The starting design was a 121-residue nanobody directed at a DUF2283 domain-containing protein from Cyanobacteriota.

Target sequence: MKINYNSIEKTAYIELFSSEIIESEEVTSGIVYDFDAQEKIVGIELYHIEKLSIEELKSLYQVLETREEKQQLSDFLTSLIAVQAA

Starting nanobody: QVQLVESGGGLVQAGGSLRLSCAASGYEDRISVMGWFRQAPGKEREGVAAMNAKDGLILYADSVKGRFTISRDKGKNTVYLQMDSLKPEDTATYYCAAKLKGTTELNGYQWGQGTQVTVSS

Modelled complex:
Amino acid sequence: MKINYNSIEKTAYIELFSSEIIESEEVTSGIVYDFDAQEKIVGIELYHIEKLSIEELKSLYQVLETREEKQQLSDFLTSLIAVQAA
Amino acid sequence: QVQLVESGGGLVQAGGSLRLSCAASGYEDRISVMGWFRQAPGKEREGVAAMNAKDGLILYADSVKGRFTISRDKGKNTVYLQMDSLKPEDTATYYCAAKLKGTTELNGYQWGQGTQVTVSS
């Protein structure tokens, strides 16, 4: 799992798989799931991250399959919250 | 149990530099994130920089970006904060912080005792 963070735009991209993205769905304001041709989530786009609630951020765990992915996401989100204004 | 020991604080003139060190002992493989926080008198504690131990991802607060640099000593759980172009607004107690592996909590840092940084105008 690869995570790219843009601190200027306050956006992030979480690449779960390198498959071609066929369709995208904004599931809540600031969270977009990217799907491949088999309707598998292959990426997650985050924007206006400073406006996302703890509950919205925790919802991302539901699309992860492994403990290692969940740990990596937790480390990223914990770091992000630390350095952003409340 | 993790022990975090900060050092390198002091008094410096505006425009100057300091390098803080944080030695983390007793748990080298259990730390997933290391970071620096600061708190000025009468203000809320704020995060300054964080480094993910596994993938090396580094994040900075906007107020210090381009002036402060977090780094790690290879093969040791020692983290540094190089602070350049210091301003009086950077005056605070600086805390080393660590998140341990095995939790998905989003705010589970443990803290050191802190080191004082004072920037005179």

The nanobody lay along the target's helical stretch from Q71 to V83. Its CDR3 met Q71, S74, D75, L77, T78 and I81, its CDR1 met D75, and its CDR2 reached across Q72, F76, S79, L80 and V83 to the strand residue Y5. The framework added contacts with the target's A82, S7 and K10. Residues are numbered sequentially along each chain, not by an antibody scheme.

All structures and binding changes here were computed, and none was measured. Each mutant was built on and compared with the reference, the best design up to that point.

## Mutant 1: D55->P

The nanobody's D55, in CDR2, hydrogen-bonded to target Q72. The D55->P mutant was predicted to bind about as well as the reference. Proline made no steady contact, while nanobody L106 picked up target K58. The bond to Q72 appeared dispensable, but the change was not kept.

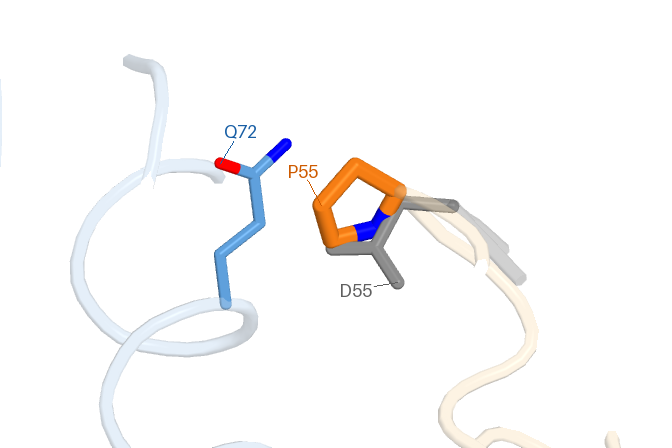
D55->P near target Q72, with the old side chain in gray, the new one in orange and target residues in blue. Each close-up shows one of several predicted models, with close polar atoms joined by dashes; the text goes by what most predictions agree on, which may be fewer bonds.

## Mutant 2: L59->I

L59, in CDR2, nestled among target Y5, S79, L80 and V83. With L59->I, the modelled interaction was badly undermined, and no reliable binding arrangement emerged. Isoleucine is just as hydrophobic but branches closer to the backbone, so shape probably mattered here.

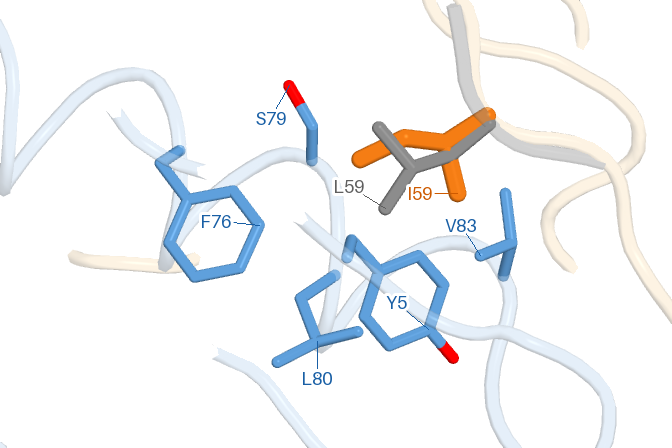
L59->I laid onto the reference pose, with target Y5, F76, S79, L80 and V83.

## Mutant 3: T103->F

T103, in CDR3, hydrogen-bonded to target Q71 through the backbone. In the T103->F mutant, the predicted interaction was greatly weakened, and the nanobody could not be placed with confidence. Phenylalanine could in principle make the same bond, so the contacts did not explain the loss.

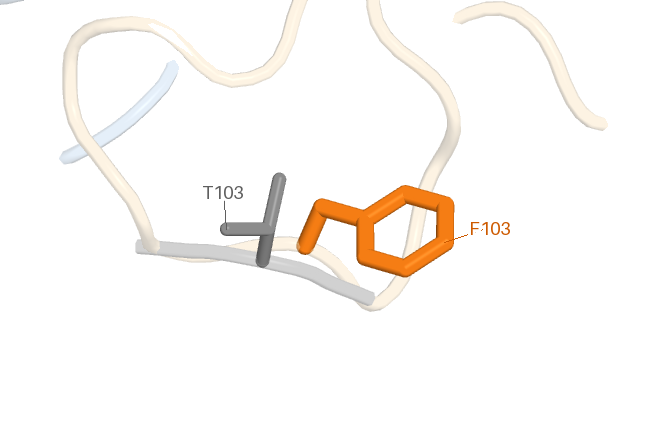
T103->F, with no target residue close enough to be drawn.

## Mutant 4: L57->M + L59->D + Y109->G

In CDR2, L57 rested on target F76 and L59 on the patch around L80, while Y109 in CDR3 lay against target T78. This mutant was expected to bind far less tightly than the reference, and its position was uncertain. A charge in a hydrophobic patch or the loss of a ring could each have been costly, but the changes could not be separated.

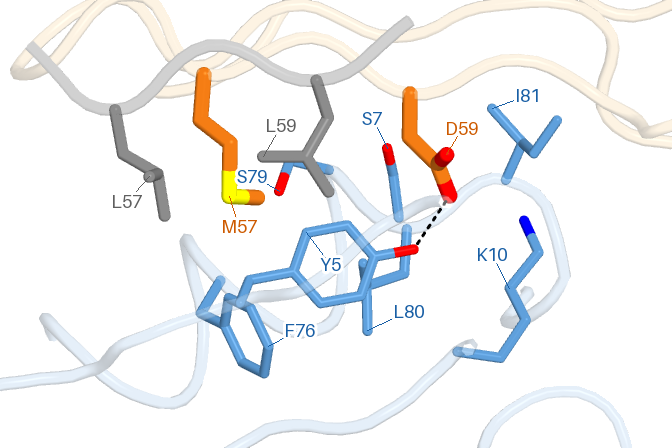
L59->D + L57->M, with target residues including Y5, F76, S79 and L80.

## Mutant 5: S32->L + E105->P + L106->F

S32, in CDR1, hydrogen-bonded to target D75. In CDR3, E105 only grazed target S74 and T78, and L106 leaned on L77 and I81. Together the changes severely undermined the computed interaction, leaving no dependable model of the complex. A lost hydrogen bond, a stiffer loop and added bulk were all possible causes.

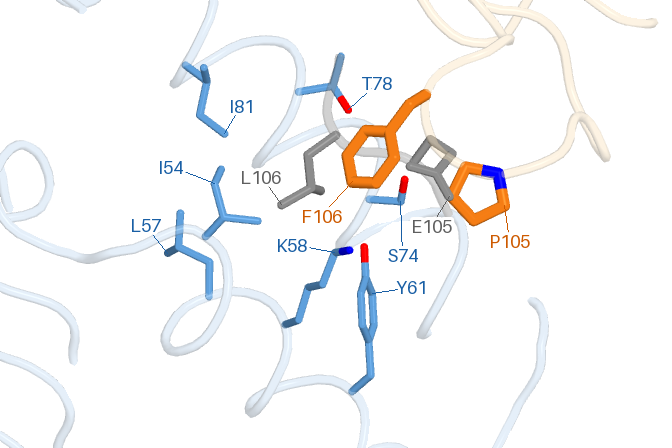
L106->F + E105->P laid onto the reference pose, with target residues including K58, S74, T78 and I81.

## Mutant 6: L59->K + G102->K + L106->I

L59 and L106 covered the target's hydrophobic patches around L80 and I81, and G102 in CDR3 made a backbone hydrogen bond to target Q71. In this mutant, predicted binding was much weakened and the docking became unreliable. Lysine at 59 may have suited its greasy surroundings poorly, though the other changes could also have contributed.

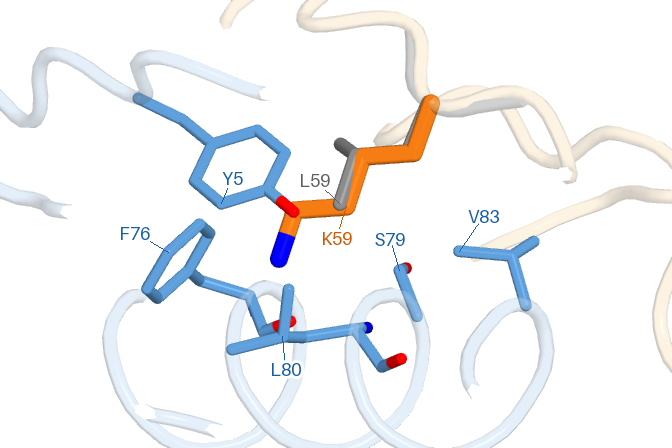
L59->K laid onto the reference pose, with target Y5, F76, S79, L80 and V83.

## Mutant 7: S32->Q + D55->H + T104->M

S32 and D55 hydrogen-bonded to target D75 and Q72, respectively. T104, in CDR3, touched target S74 and bonded to it through the backbone. The mutant was predicted to bind far more weakly than the reference, with no convincing placement. All three side chains grew, so crowding was plausible, but none could be singled out.

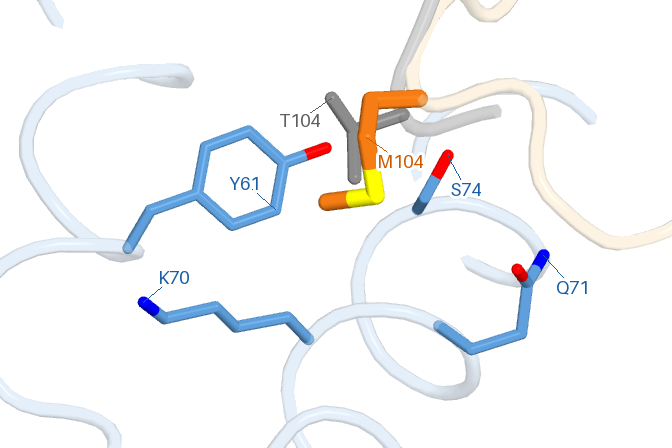
T104->M laid onto the reference pose, with target Y61, K70, Q71 and S74.

## Mutant 8: L59->M

L59 was again the site, with its contacts to target Y5, S79, L80 and V83. L59->M left the modelled interaction essentially undisturbed. Methionine held all four contacts and added target F76. Its flexible, unbranched chain probably fitted where isoleucine had not, but it brought no clear gain and leucine stayed.

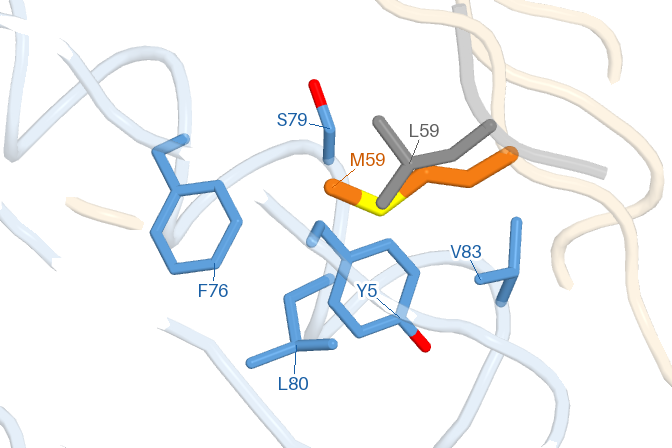
L59->M among target Y5, F76, S79, L80 and V83.

## Mutant 9: D55->N + G102->S + T104->E

D55, G102 and T104 hydrogen-bonded to target Q72, Q71 and S74, respectively. In this mutant, the predicted interaction was preserved, and the reference stood. N55 and E104 made no steady contact, and S102 merely brushed target K70, Q71 and S74. Nanobody N52 and T103 also lost their contacts, while K99 gained packing on target S74 and L106 on K58. These polar contacts were apparently replaceable.

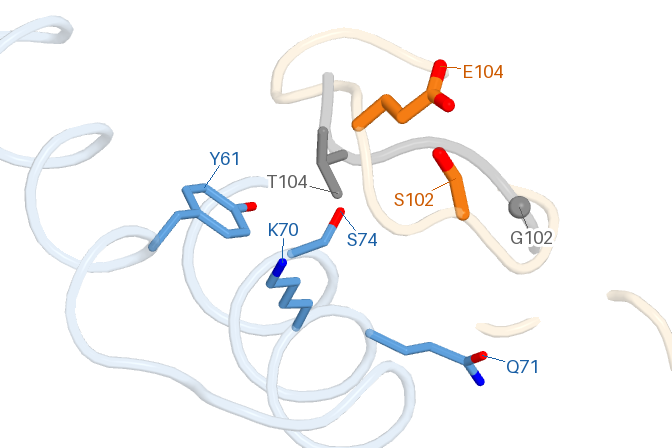
T104->E + G102->S near target Y61, K70, Q71 and S74.

## Mutant 10: K99->Y

K99, in CDR3, formed a salt bridge with target D75, hydrogen-bonded to S74 and lay against T78. The K99->Y mutant was expected to bind more tightly, and it became the reference.

The tyrosine packed on target S74 and T78. Nanobody L106 also reached S74, and Y109 gained hydrogen bonds to the side chain and backbone of T78, although N52 and D55 lost their contacts. A ring seating CDR3 against the helix was probably worth more than the salt bridge, as such bonds often contribute little when exposed to water.

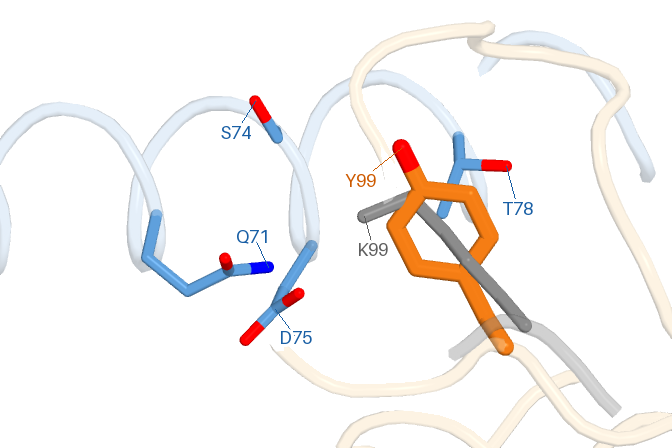
K99->Y beside target Q71, S74, D75 and T78.

## Mutant 11: A53->L

A53, in CDR2, had no steady contact with the target. The computed interaction was largely undisturbed by A53->L, which was not kept. Leucine found no partner either, and nanobody L106 lost a contact with target T78. The added bulk apparently had nothing to bind.

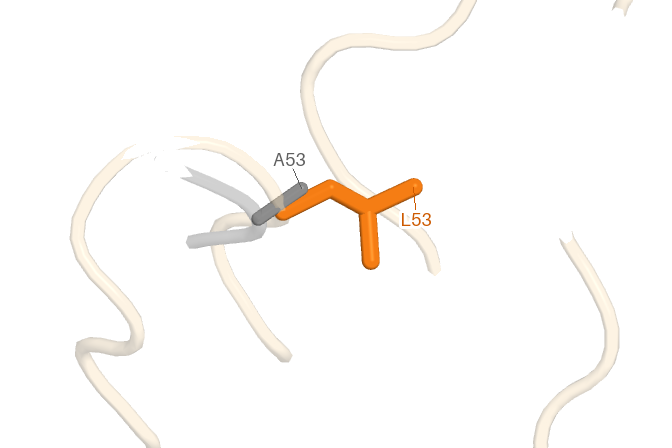
A53->L, with no target residue near enough to be drawn.

## Mutant 12: S32->L

S32 still hydrogen-bonded to target D75, and this time it was changed alone. In the S32->L mutant, the predicted interaction was sharply weakened, and no trustworthy complex was found. Leucine cannot replace the hydroxyl's bond and may have crowded the aspartate. Mutants 5 and 7 were also consistent with a need for a small polar residue here.

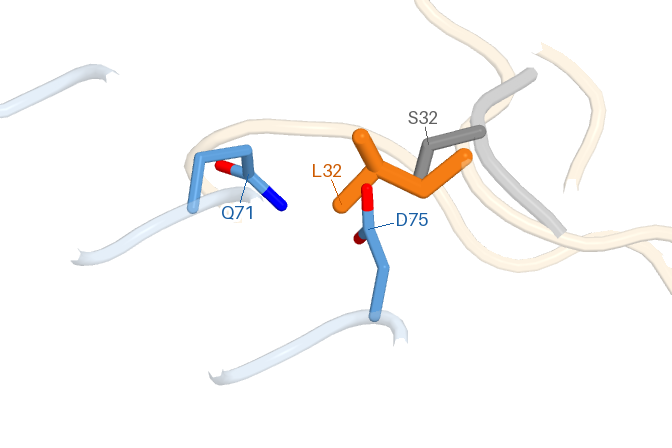
S32->L laid onto the reference pose, with target Q71 and D75.

## Mutant 13: Y109->R

Y109 now packed on target T78 and hydrogen-bonded to its side chain and backbone. The Y109->R mutant was predicted to bind far less tightly than the reference, and its placement was doubtful. Arginine can donate hydrogen bonds, but its charged, flexible chain probably made a poor substitute for the ring.

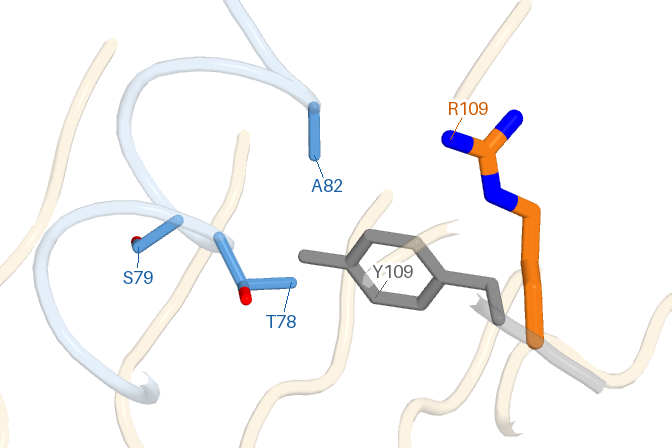
Y109->R near target T78, S79 and A82.

## Mutant 14: A50->L

A50, in CDR2, sat against target S79. A50->L strongly undermined the modelled interaction. The nanobody adopted a different pose, with leucine on target I54 and I81. The original arrangement probably had room for only a small side chain.

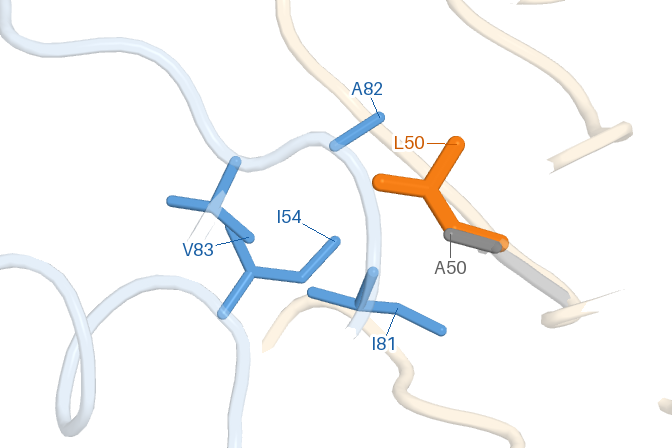
A50->L with the earlier nanobody laid onto the new pose, beside target I54, I81, A82 and V83.

## Mutant 15: G102->A

G102 made a backbone hydrogen bond to target Q71. In the G102->A mutant, the predicted interaction was weakened. Alanine only skimmed Q71, and nanobody L106 lost a contact with target T78. Glycine's flexibility may have helped this version of the loop, although serine had been tolerated alongside other changes in mutant 9, before Y99 arrived.

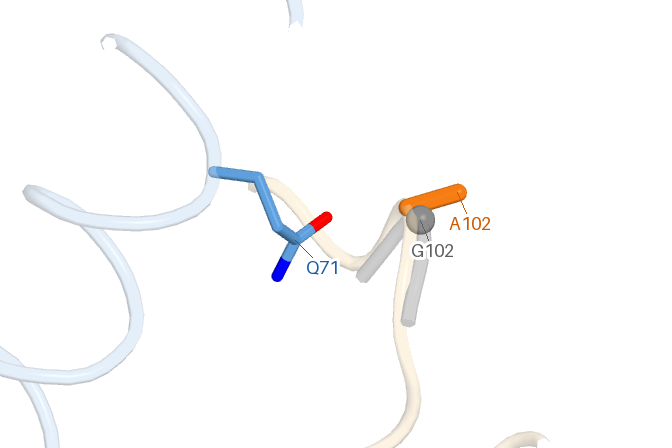
G102->A beside target Q71.

## Mutant 16: Y109->E

Y109, with its packing and hydrogen bonds on target T78, was changed again. The Y109->E mutant was expected to bind much more weakly than the reference, and gave no credible docking. With both charges faring poorly, the missing ring was the likelier cause.

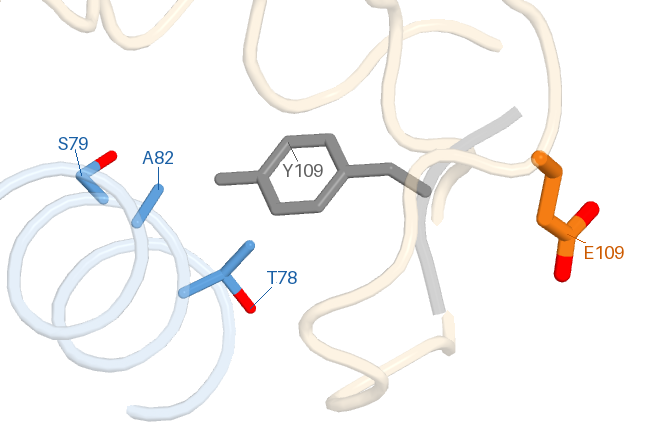
Y109->E near target T78, S79 and A82.

## Mutant 17: M34->V + N107->Y + Y109->W

M34 in CDR1 and N107 in CDR3 had no steady target contacts, while Y109 held target T78. Together these changes reinforced the predicted interaction, and all three passed into a new reference.

V34 stayed out of contact, but Y107 packed on target I81. W109 retained packing and a hydrogen bond to T78, though not the bond to its backbone, and nanobody Y99 gained target D75. Broader aromatic coverage of the helix was a plausible reason, but no change was tested alone.

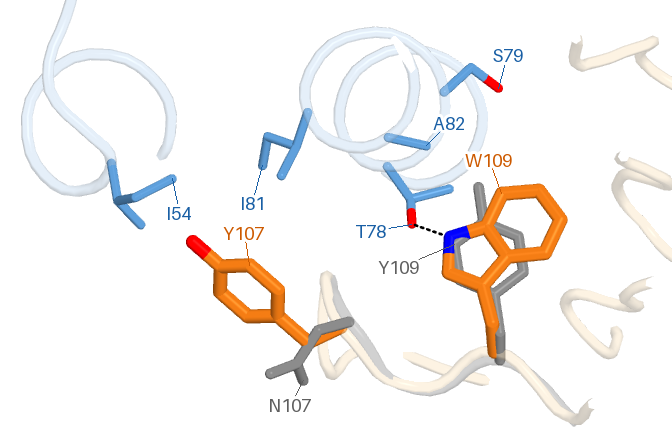
Y109->W + N107->Y, with target I54, T78, S79, I81 and A82.

## Mutant 18: L106->A

L106 now touched target K58, S74, L77, T78 and I81, with a backbone hydrogen bond to T78. In the L106->A mutant, computed binding was drastically weakened, and the nanobody had no well-defined position. Shortening the side chain probably removed an anchor between the target's helices.

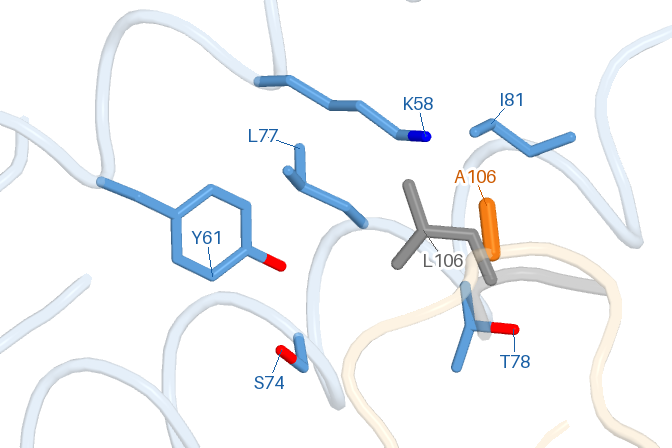
L106->A among target K58, Y61, S74, L77, T78 and I81.

## Mutant 19: D55->L

By this point D55 made only glancing contact with target Q72. The D55->L mutant was predicted to bind less tightly than the reference. Leucine packed on target I3, Q72 and F76, while nanobody L106 lost K58. The new contacts may have nudged the nanobody out of its better fit.

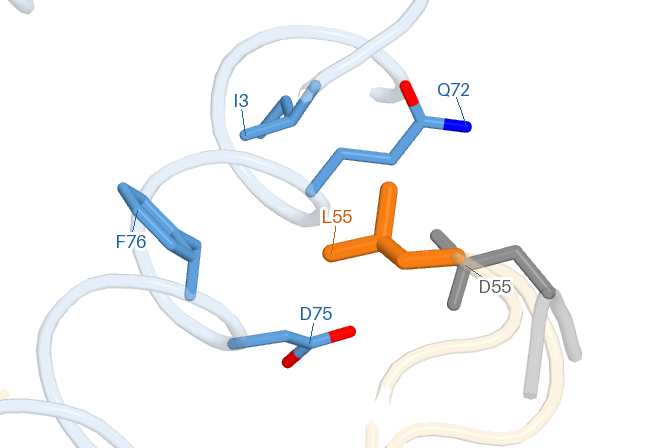
D55->L with target I3, Q72, D75 and F76.

## The resulting design

The best design was mutant 17, carrying M34->V + K99->Y + N107->Y + Y109->W. It was predicted to bind far better than the start, with moderate confidence in the modelled interface.

Final nanobody: QVQLVESGGGLVQAGGSLRLSCAASGYEDRISVVGWFRQAPGKEREGVAAMNAKDGLILYADSVKGRFTISRDKGKNTVYLQMDSLKPEDTATYYCAAYLKGTTELYGWQWGQGTQVTVSS

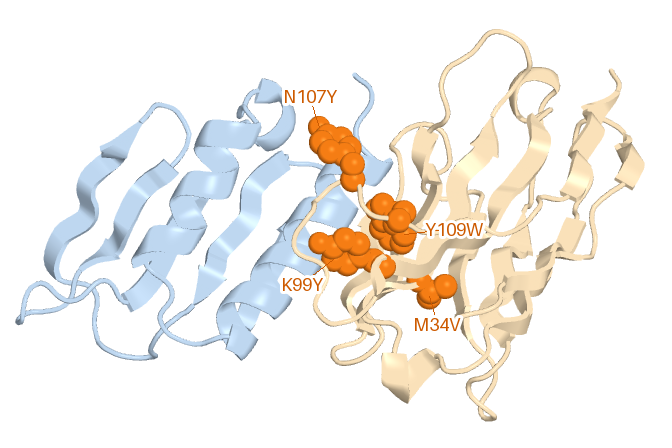
The final complex, with the target in pale blue, the nanobody in pale orange and the changed side chains as orange spheres.

The predictions favored a binder that covered the target helix from S74 to V83 with well-fitted hydrophobic and aromatic side chains. In CDR3, that meant tyrosine at 99 over target S74, D75 and T78, leucine at 106 between K58, L77 and I81, and an aromatic ring at 109 on T78. Tyrosine at 107 added contact with I81, though its own contribution was not isolated.

Elsewhere they favored leucine or methionine at 59 against target Y5 and L80, a small residue at 50 facing S79, serine at 32 for D75, and glycine at 102 beside Q71. The framework contacts with target A82, S7 and K10 persisted but were never tested.

The predictions disfavored charge at 109, isoleucine at 59, a shortened side chain at 106, phenylalanine at 103 and leucine at 32, 50 or 55. Extra contacts alone did not ensure better predicted binding, and both gains came with new rings on the CDR3 side of the helix.